# Shaping a minibinder against Stage 0 sporulation protein A homolog

Target, Stage 0 sporulation protein A homolog from Bacillota: MSKSILIVDDQKGVRRLLEELFRKEGFSVIAAVDGLEAIKKNIESNPDLILMDMKMPNMNGLEASEQILTNDKEKLIVMMTAYGEMEIVKEALEIGVKKCITKPFDIMELKDMVENLLVS

Starting binder, 67 residues: MSEIEEAEELVDRVFALLDNGNTKEAKRLVEEFMREVKEGPEDEENQEIFEELILAMQMVEAYDEDQ

Backbone model:
């Protein structure tokens, strides 16, 4: 069975690009447009890893990650942040987010990070 | 049509071109839009679009290398 990834980003183009990237690598991919939908889809599909954008309307990535990790402390979450958000990165790691990556990022670096997390 | 909606349509066109093997045209299309964004205002919306275009270019280049 392939591993599954939930991609959470309010930008349709980013979601589609990341879906294509991970589908080409053999992952099953699920998408959400904000933090509220991410929580719902995490419950429905129990993805192996969540790629969580920080800046989203309705519920941001930090808020969603905190709620998810409160109910599932072992969930693998990688947060995508903007440059200069060091306090948010620190807070994300403190609540249990596994890794943060800064936009704009190298797609091969992201792919390698995700694959390494899922091998373990 | 907003700049964000234009970027979404661009990504759809890029994947259609890549699926048909038209990697050169996909690259040209992304490069053209990147130039347009650079000529526009330096604001949060354009920064988000630029970040999306950087991802799009990397995807196009990955398709090209796999040929």
């Amino acid at each position: 069975m392939s591993k599954s990834i939930l991609i959470v980003d309010d930008q349709k183009g980013v979601r589609r690009l990341l879906e294509e990237l991970f589908r080409k690598e053999g992952f099953s991919v699920i998408a959400a447009v904000d933090g509220l939908e991410a929580i719902k889809k995490n419950i429905e599909s129990n993805p192996d890893l969540i790629l969580m954008d920080m800046k989203m309307p309705n519920m941001n990535g930090l808020e969603a990650s905190e709620q998810i990790l409160t109910n599932d402390k072992e969930k693998l979450i990688v947060m995508m942040t903007a440059y200069g958000e060091m306090e948010i990165v620190k807070e994300a790691l403190e609540i249990g987010v596994k890794k943060c990556i800064t936009k704009p990022f190298d797609i091969m670096e992201l792919k390698d990070m995700v694959e390494n997390l899922l091998v373990s | 049509m907003s700049e964000i909606e234009e970027a979404e349509e661009l990504v759809d066109r890029v994947f259609a071109l890549l699926d048909n093997g038209n990697t050169k045209e996909a690259k040209r299309l992304v490069e053209e839009f990147m130039r347009e964004v650079k000529e526009g205002p330096e604001d949060e919306e354009n920064q988000e679009i630029f970040e999306e275009l950087i991802l799009a270019m990397q995807m196009v280049e990955a398709y090209d290398e796999d040929q």

The target site has a nonpolar patch formed by V14, L17, L21, P104, F105, I107 and M108, next to G13. Around it lie the target's polar D10, Q11, K12, R16, E20, K24, E25, K55, K103 and D106. The binder meets this surface with helices 1 and 3.

All structures and binding effects described here are computed, not measured in a laboratory. Each mutant is made from the template, the best design so far. Target residues are marked as such; all others are the binder's.

## 1. L55M + A56K

In helix 3, L55 rests against target V14 and F105, and A56 against target L17. What happens with methionine and lysine here?

Prediction: The mutant is far inferior by the score, and the template stays. No reliable binding arrangement emerges. A charge beside target L17 may be costly, though methionine could also fit poorly.

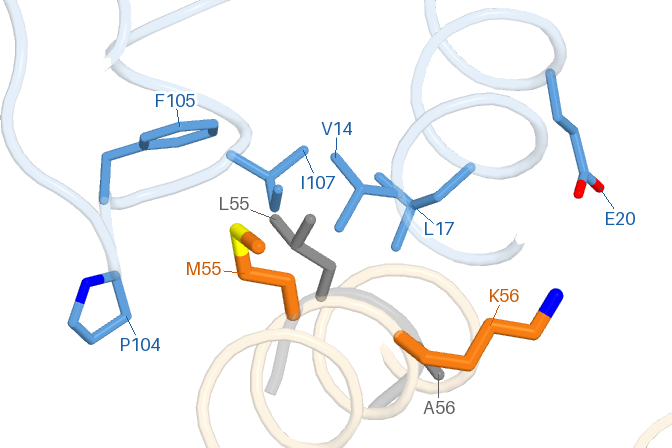
L55M + A56K near target V14, L17 and F105, with old side chains gray, new ones orange and target residues blue. Throughout, dashed lines are the polar contacts of just the one model drawn; some don't hold up in repeat predictions, and the text doesn't count them.

## 2. E8R + D12G

In helix 1, E8 touches target K12, while D12 forms salt bridges with target K12 and R16. What follows from replacing both acids?

Prediction: By the score, this pair is inferior and is dropped. Neither new residue keeps a steady contact, and E52 loses touch with target V14. Acids probably suit this positively charged edge, and glycine may also loosen the helix.

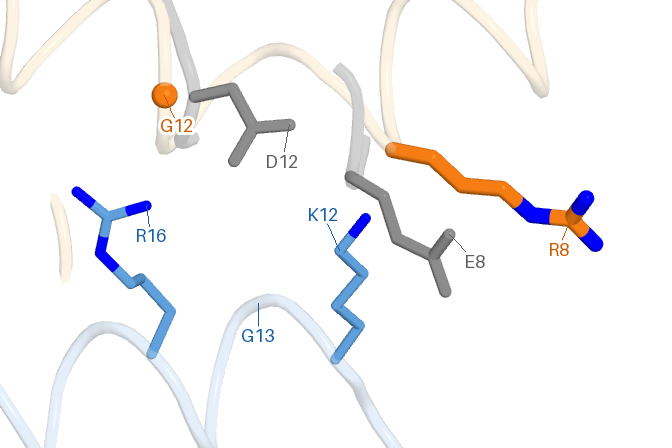
E8R + D12G beside target K12, G13 and R16.

## 3. E52K + A56R

E52 in helix 3 lies against target G13 and V14, one turn from A56 on target L17. How do two positive side chains fare?

Prediction: They are far inferior by the score and are not kept. The binder cannot be placed with confidence. Long, positive side chains may be repelled by target K12 and R16, but neither substitution is tested alone.

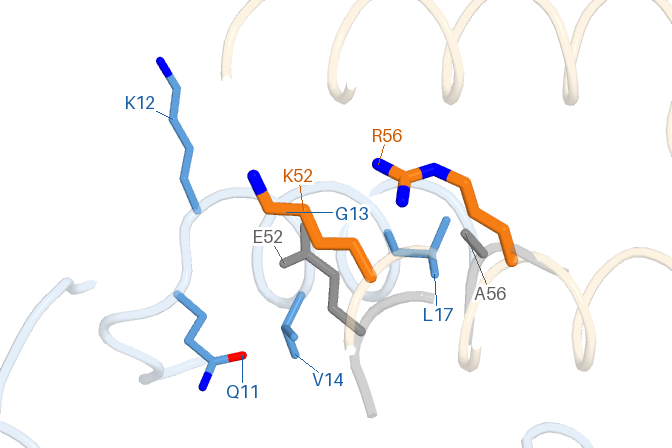
E52K + A56R with target G13, V14 and L17.

## 4. E48K + A56W

E48 in helix 3 makes a backbone hydrogen bond to target Q11, and A56 touches target L17. What do a charge reversal and a large ring do?

Prediction: The mutant is superior by the score and becomes the template. K48 keeps the hydrogen bond, leans on target Q11 and gains a salt bridge to target D10. W56 contacts target G13 and L17 and hydrogen-bonds to that glycine's backbone. Either the charge pairing or the ring could explain the gain.

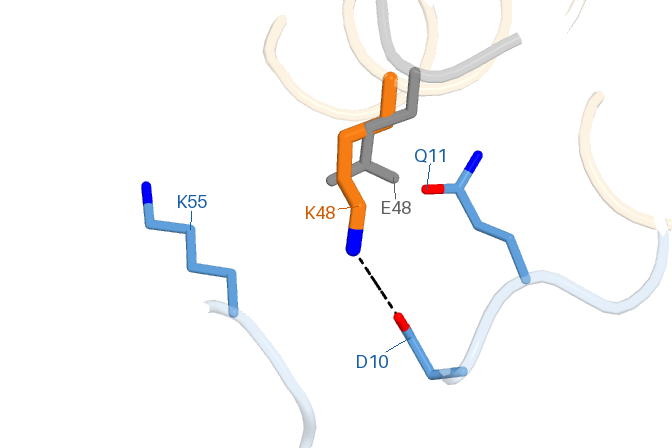
E48K among target D10, Q11 and K55.

## 5. E52L + M59S

E52 now hydrogen-bonds to target Q11 as well as touching target G13 and V14. Farther along helix 3, M59 covers target L17 and L21. What if the first becomes nonpolar and the second small and polar?

Prediction: The result is far inferior by the score, so the template stands. The modelled complex is too uncertain to read. Leucine cannot make the side-chain hydrogen bond, and serine probably leaves the target leucines uncovered.

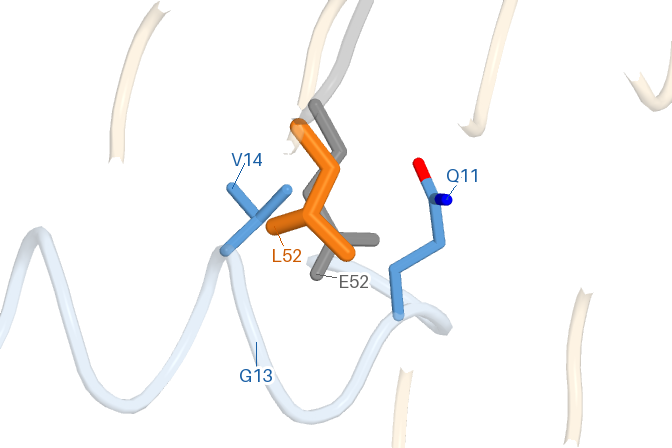
E52L next to target Q11, G13 and V14.

## 6. E52D + Y63D

E52 meets target Q11, G13 and V14, while Y63, late in helix 3, hydrogen-bonds to target K24. How does aspartate serve at both positions?

Prediction: This mutant is set aside as far inferior by the score. It yields no dependable placement. Position 52 keeps its charge, so reach may matter there, unless the loss of the ring at 63 is responsible.

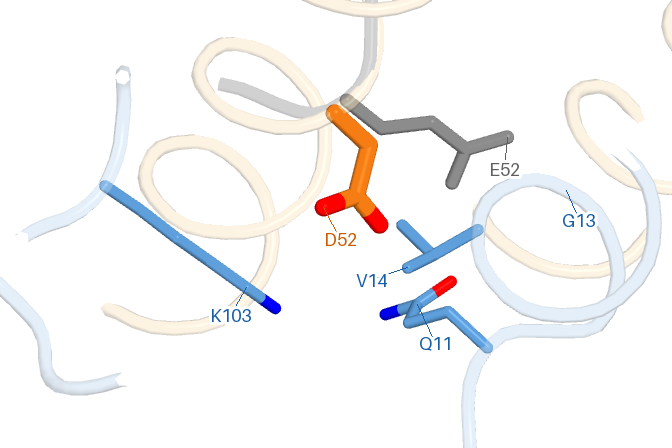
E52D with target Q11, G13, V14 and K103.

## 7. D12Y + K48I

D12 pairs with target K12 and R16, and K48 engages target D10 and Q11. What is the effect of bulky, uncharged replacements?

Prediction: By the score they are far inferior, and both charged residues stay. How this binder would sit is unclear. Neither replacement can form a salt bridge, which plausibly removes an anchor from each contacting helix.

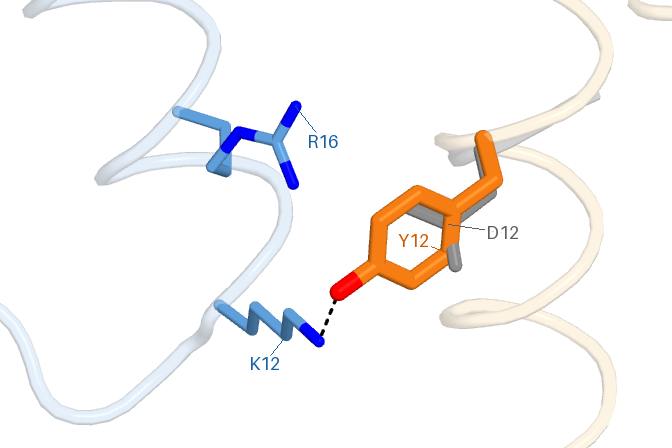
D12Y beside target K12 and R16.

## 8. F15E + M59L

F15 in helix 1 lies against target R16 and E20, and M59 against target L17 and L21. What do glutamate and leucine change?

Prediction: The mutant is about level by the score, and the template is retained. E15 forms a salt bridge with target R16, while L59 touches target L17, E20 and I107. Leucine seems an acceptable nonpolar substitute, and repulsion from target E20 may offset the new bridge.

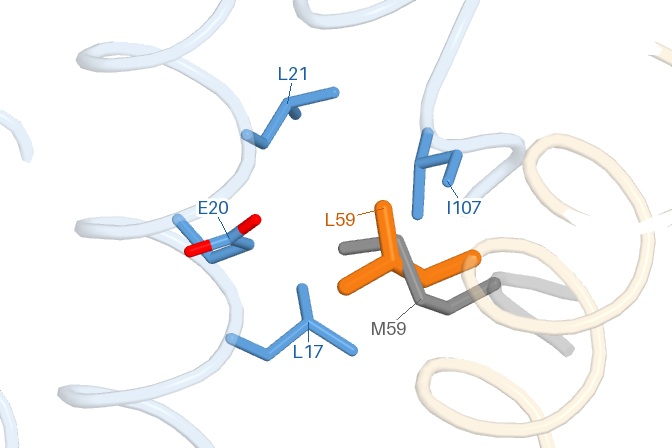
M59L among target L17, E20, L21 and I107.

## 9. E51L + L55K

E51 in helix 3 touches target P104, and L55 now sits against target P104, F105 and I107. What if leucine appears at 51 and lysine at 55?

Prediction: Far inferior by the score, this pair is discarded. No trustworthy arrangement is found. A likely cause is the cost of burying lysine's charge in the nonpolar patch, although E51L may contribute.

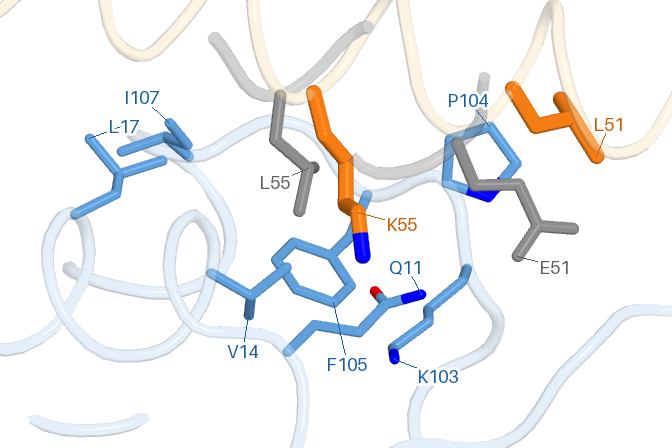
E51L + L55K near target V14, K103, P104, F105 and I107.

## 10. D12A + E51Y + L55V

D12 bridges to target K12 and R16, E51 meets target P104, and L55 contacts target P104, F105 and I107. How does the binder respond when all three change?

Prediction: It is far inferior by the score, leaving the template in place. Its contacts cannot be assigned reliably. Alanine gives up the salt bridges and the shorter valine may underfill the patch, but the effects cannot be separated.

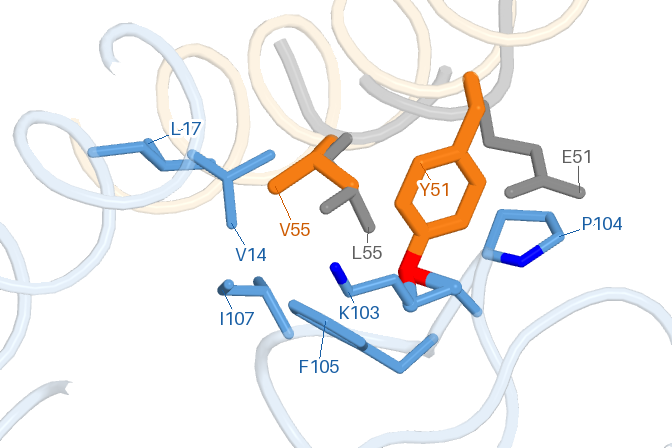
E51Y + L55V facing target V14, P104, F105 and I107.

## 11. F15L + D19R

F15 touches target R16 and E20, while D19, a turn along helix 1, has no stable partner on the target. What comes of leucine and arginine here?

Prediction: The pair is superior by the score and is carried forward. L15 rests on target E20, and R19 forms a salt bridge with that same glutamate. Replacing a like charge with an opposite one is a plausible reason, though leucine may share the credit.

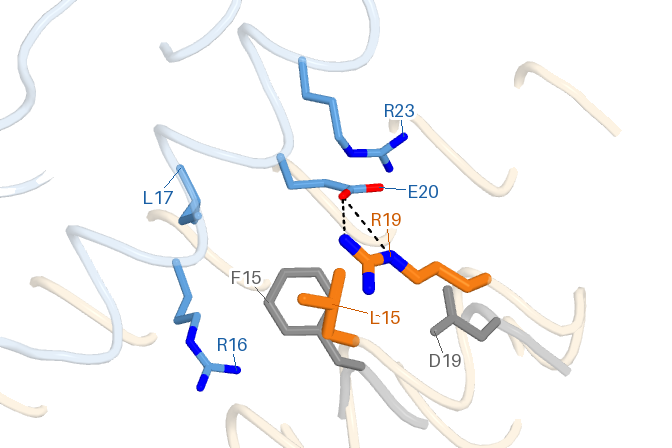
F15L + D19R with target R16, L17, E20 and R23.

## 12. E3L + A62Y

E3 in helix 1 makes no lasting target contact, and A62 in helix 3 only grazes target M108. How do leucine and tyrosine compare?

Prediction: Superior by the score, this mutant is the new template. Y62 lies against target L21, K24 and M108 and hydrogen-bonds to target E25. L3 finds no steady partner, so tyrosine is the likelier contributor, its ring covering nonpolar surface while its hydroxyl reaches the polar rim.

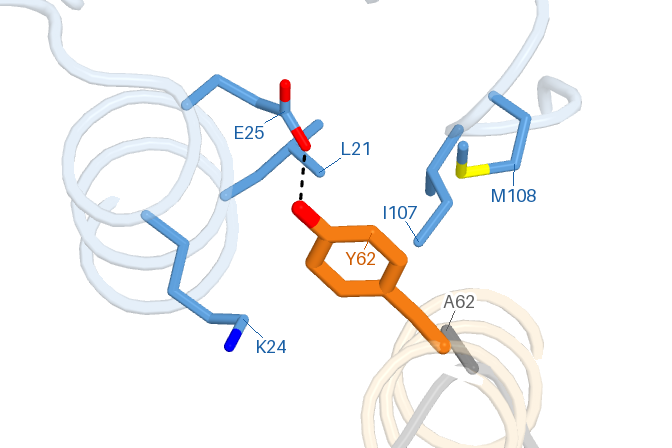
A62Y among target L21, K24, E25 and M108.

## 13. W56A + E65A

W56 now contacts target R16 and L17 and hydrogen-bonds to the backbone of target G13. E65 in helix 3 has no regular target contact. What happens when both become alanine?

Prediction: The score is essentially unchanged, and the template keeps W56 and E65. A56 still touches target L17, which V11 now reaches too. Neighbours apparently compensate for the ring, suggesting that K48 may have mattered more in mutant 4.

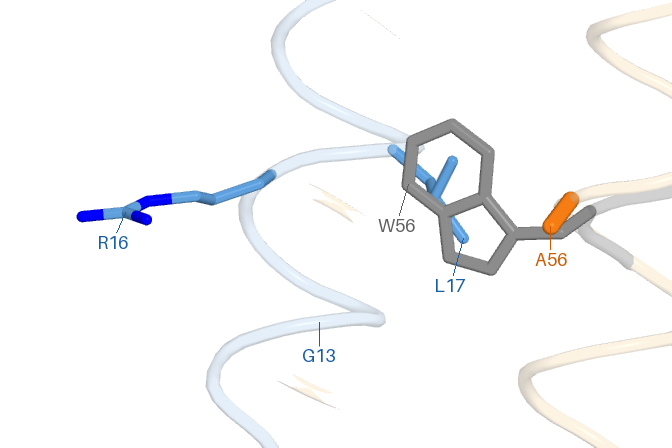
W56A beside target G13, R16 and L17.

## 14. V11T + Q58K

V11 in helix 1 touches target G13 and R16. Q58 in helix 3 hydrogen-bonds to the backbone of target F105 and I107 and rests on target D106 and I107. What do threonine and lysine bring?

Prediction: The mutant is inferior by the score and is not adopted. T11 keeps valine's contacts, but K58 only touches target I107, and W56 loses its hydrogen bond to target G13. Glutamine's amide can both donate and accept hydrogen bonds, whereas lysine's side chain only donates, which probably explains part of the decline.

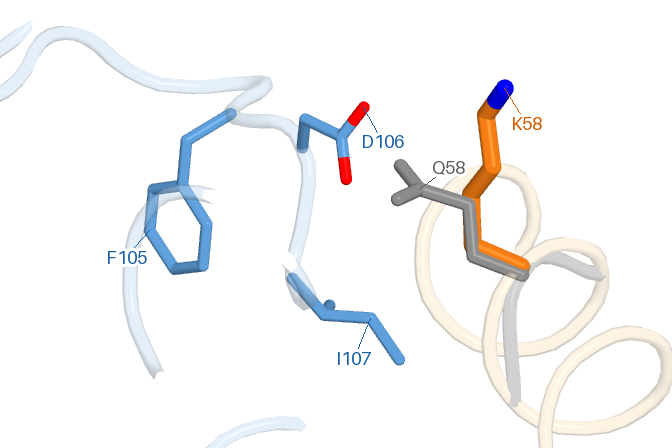
Q58K against target F105, D106 and I107.

## 15. Q58H + M59G

Q58 bonds to the backbone of target F105 and I107, and M59 now spans target L17, L21 and I107. Where do histidine and glycine leave the design?

Prediction: They leave it far inferior by the score, and the template holds. H58 touches target I107 without the hydrogen bonds, and G59 scarcely reaches methionine's former partners. Losing adjacent polar and nonpolar anchors is the likely cost, perhaps compounded by glycine's flexibility.

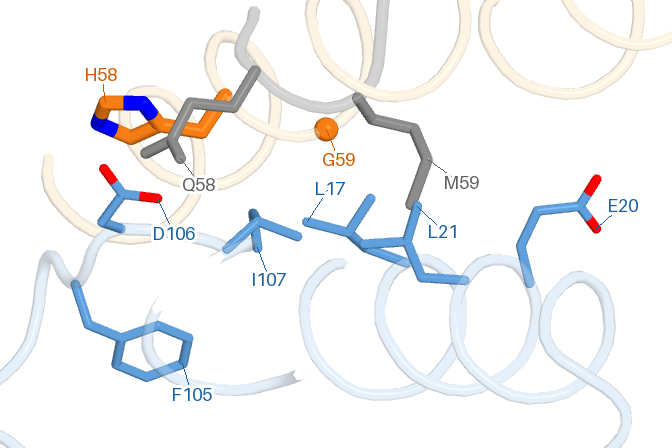
Q58H + M59G with target L17, L21, F105 and I107.

## 16. E6R + W56A + D66Q

E6 in helix 1 has no steady target partner, W56 meets target G13, R16 and L17, and D66 in helix 3 forms a salt bridge with target K24. What does this combination do?

Prediction: It is superior by the score, and all three substitutions are kept. A56, V11 and L15 all touch target L17. R6 has no lasting contact, Q66 merely brushes target K24 and E25, and D12 loses its bridge to target K12. The contacts do not clearly explain the gain, especially as W56A also appears in the level mutant 13.

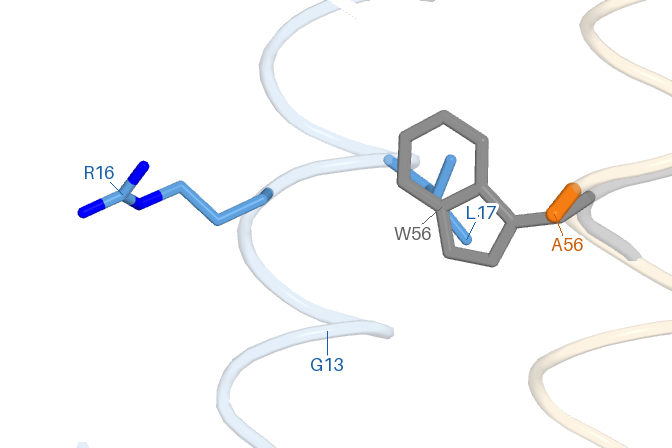
W56A near target G13, R16 and L17.

## The final design

Mutant 16 is the best overall, far superior to the start by the score, with a confidently predicted interface. It carries E3L + E6R + F15L + D19R + E48K + A62Y + D66Q, with position 56 back at alanine.

Final sequence: MSLIERAEELVDRVLALLRNGNTKEAKRLVEEFMREVKEGPEDEENQKIFEELILAMQMVEYYDEQQ

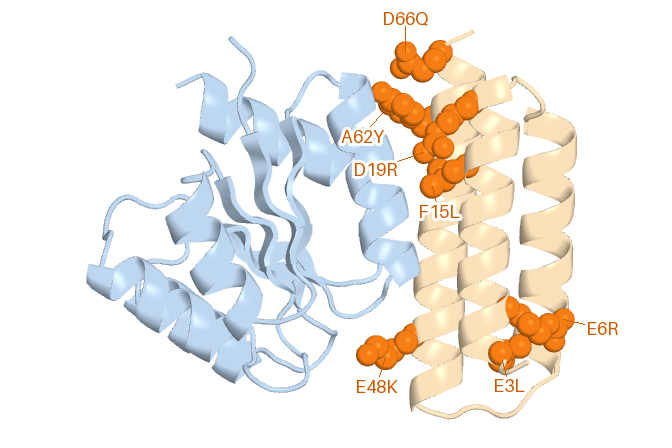
The final complex, with the target pale blue, the binder pale orange and side chains that differ from the start as orange spheres.

## What this target wants

The predictions favor a nonpolar centre on helix 3: leucine at 55 against target V14 and F105, and methionine or perhaps leucine at 59 over target L17. Alanine or tryptophan serves at 56. Tyrosine at 62 extends the interface to target L21, E25 and M108.

Around that centre, they favor hydrogen-bonding side chains with enough reach: glutamine at 58 for the backbone of target F105 and I107, glutamate at 52 for target Q11, and tyrosine at 63 near target E20 and K24. At the rim they favor complementary charges, with D12 facing target R16, R19 facing target E20 and K48 facing target D10.

The predictions disfavor mutants that put positive charge at 52, 55, 56 or 58, shrink 59 to serine or glycine, or otherwise replace D12, E52, L55 or Q58. Because every mutant combines substitutions, each single-position preference remains an inference.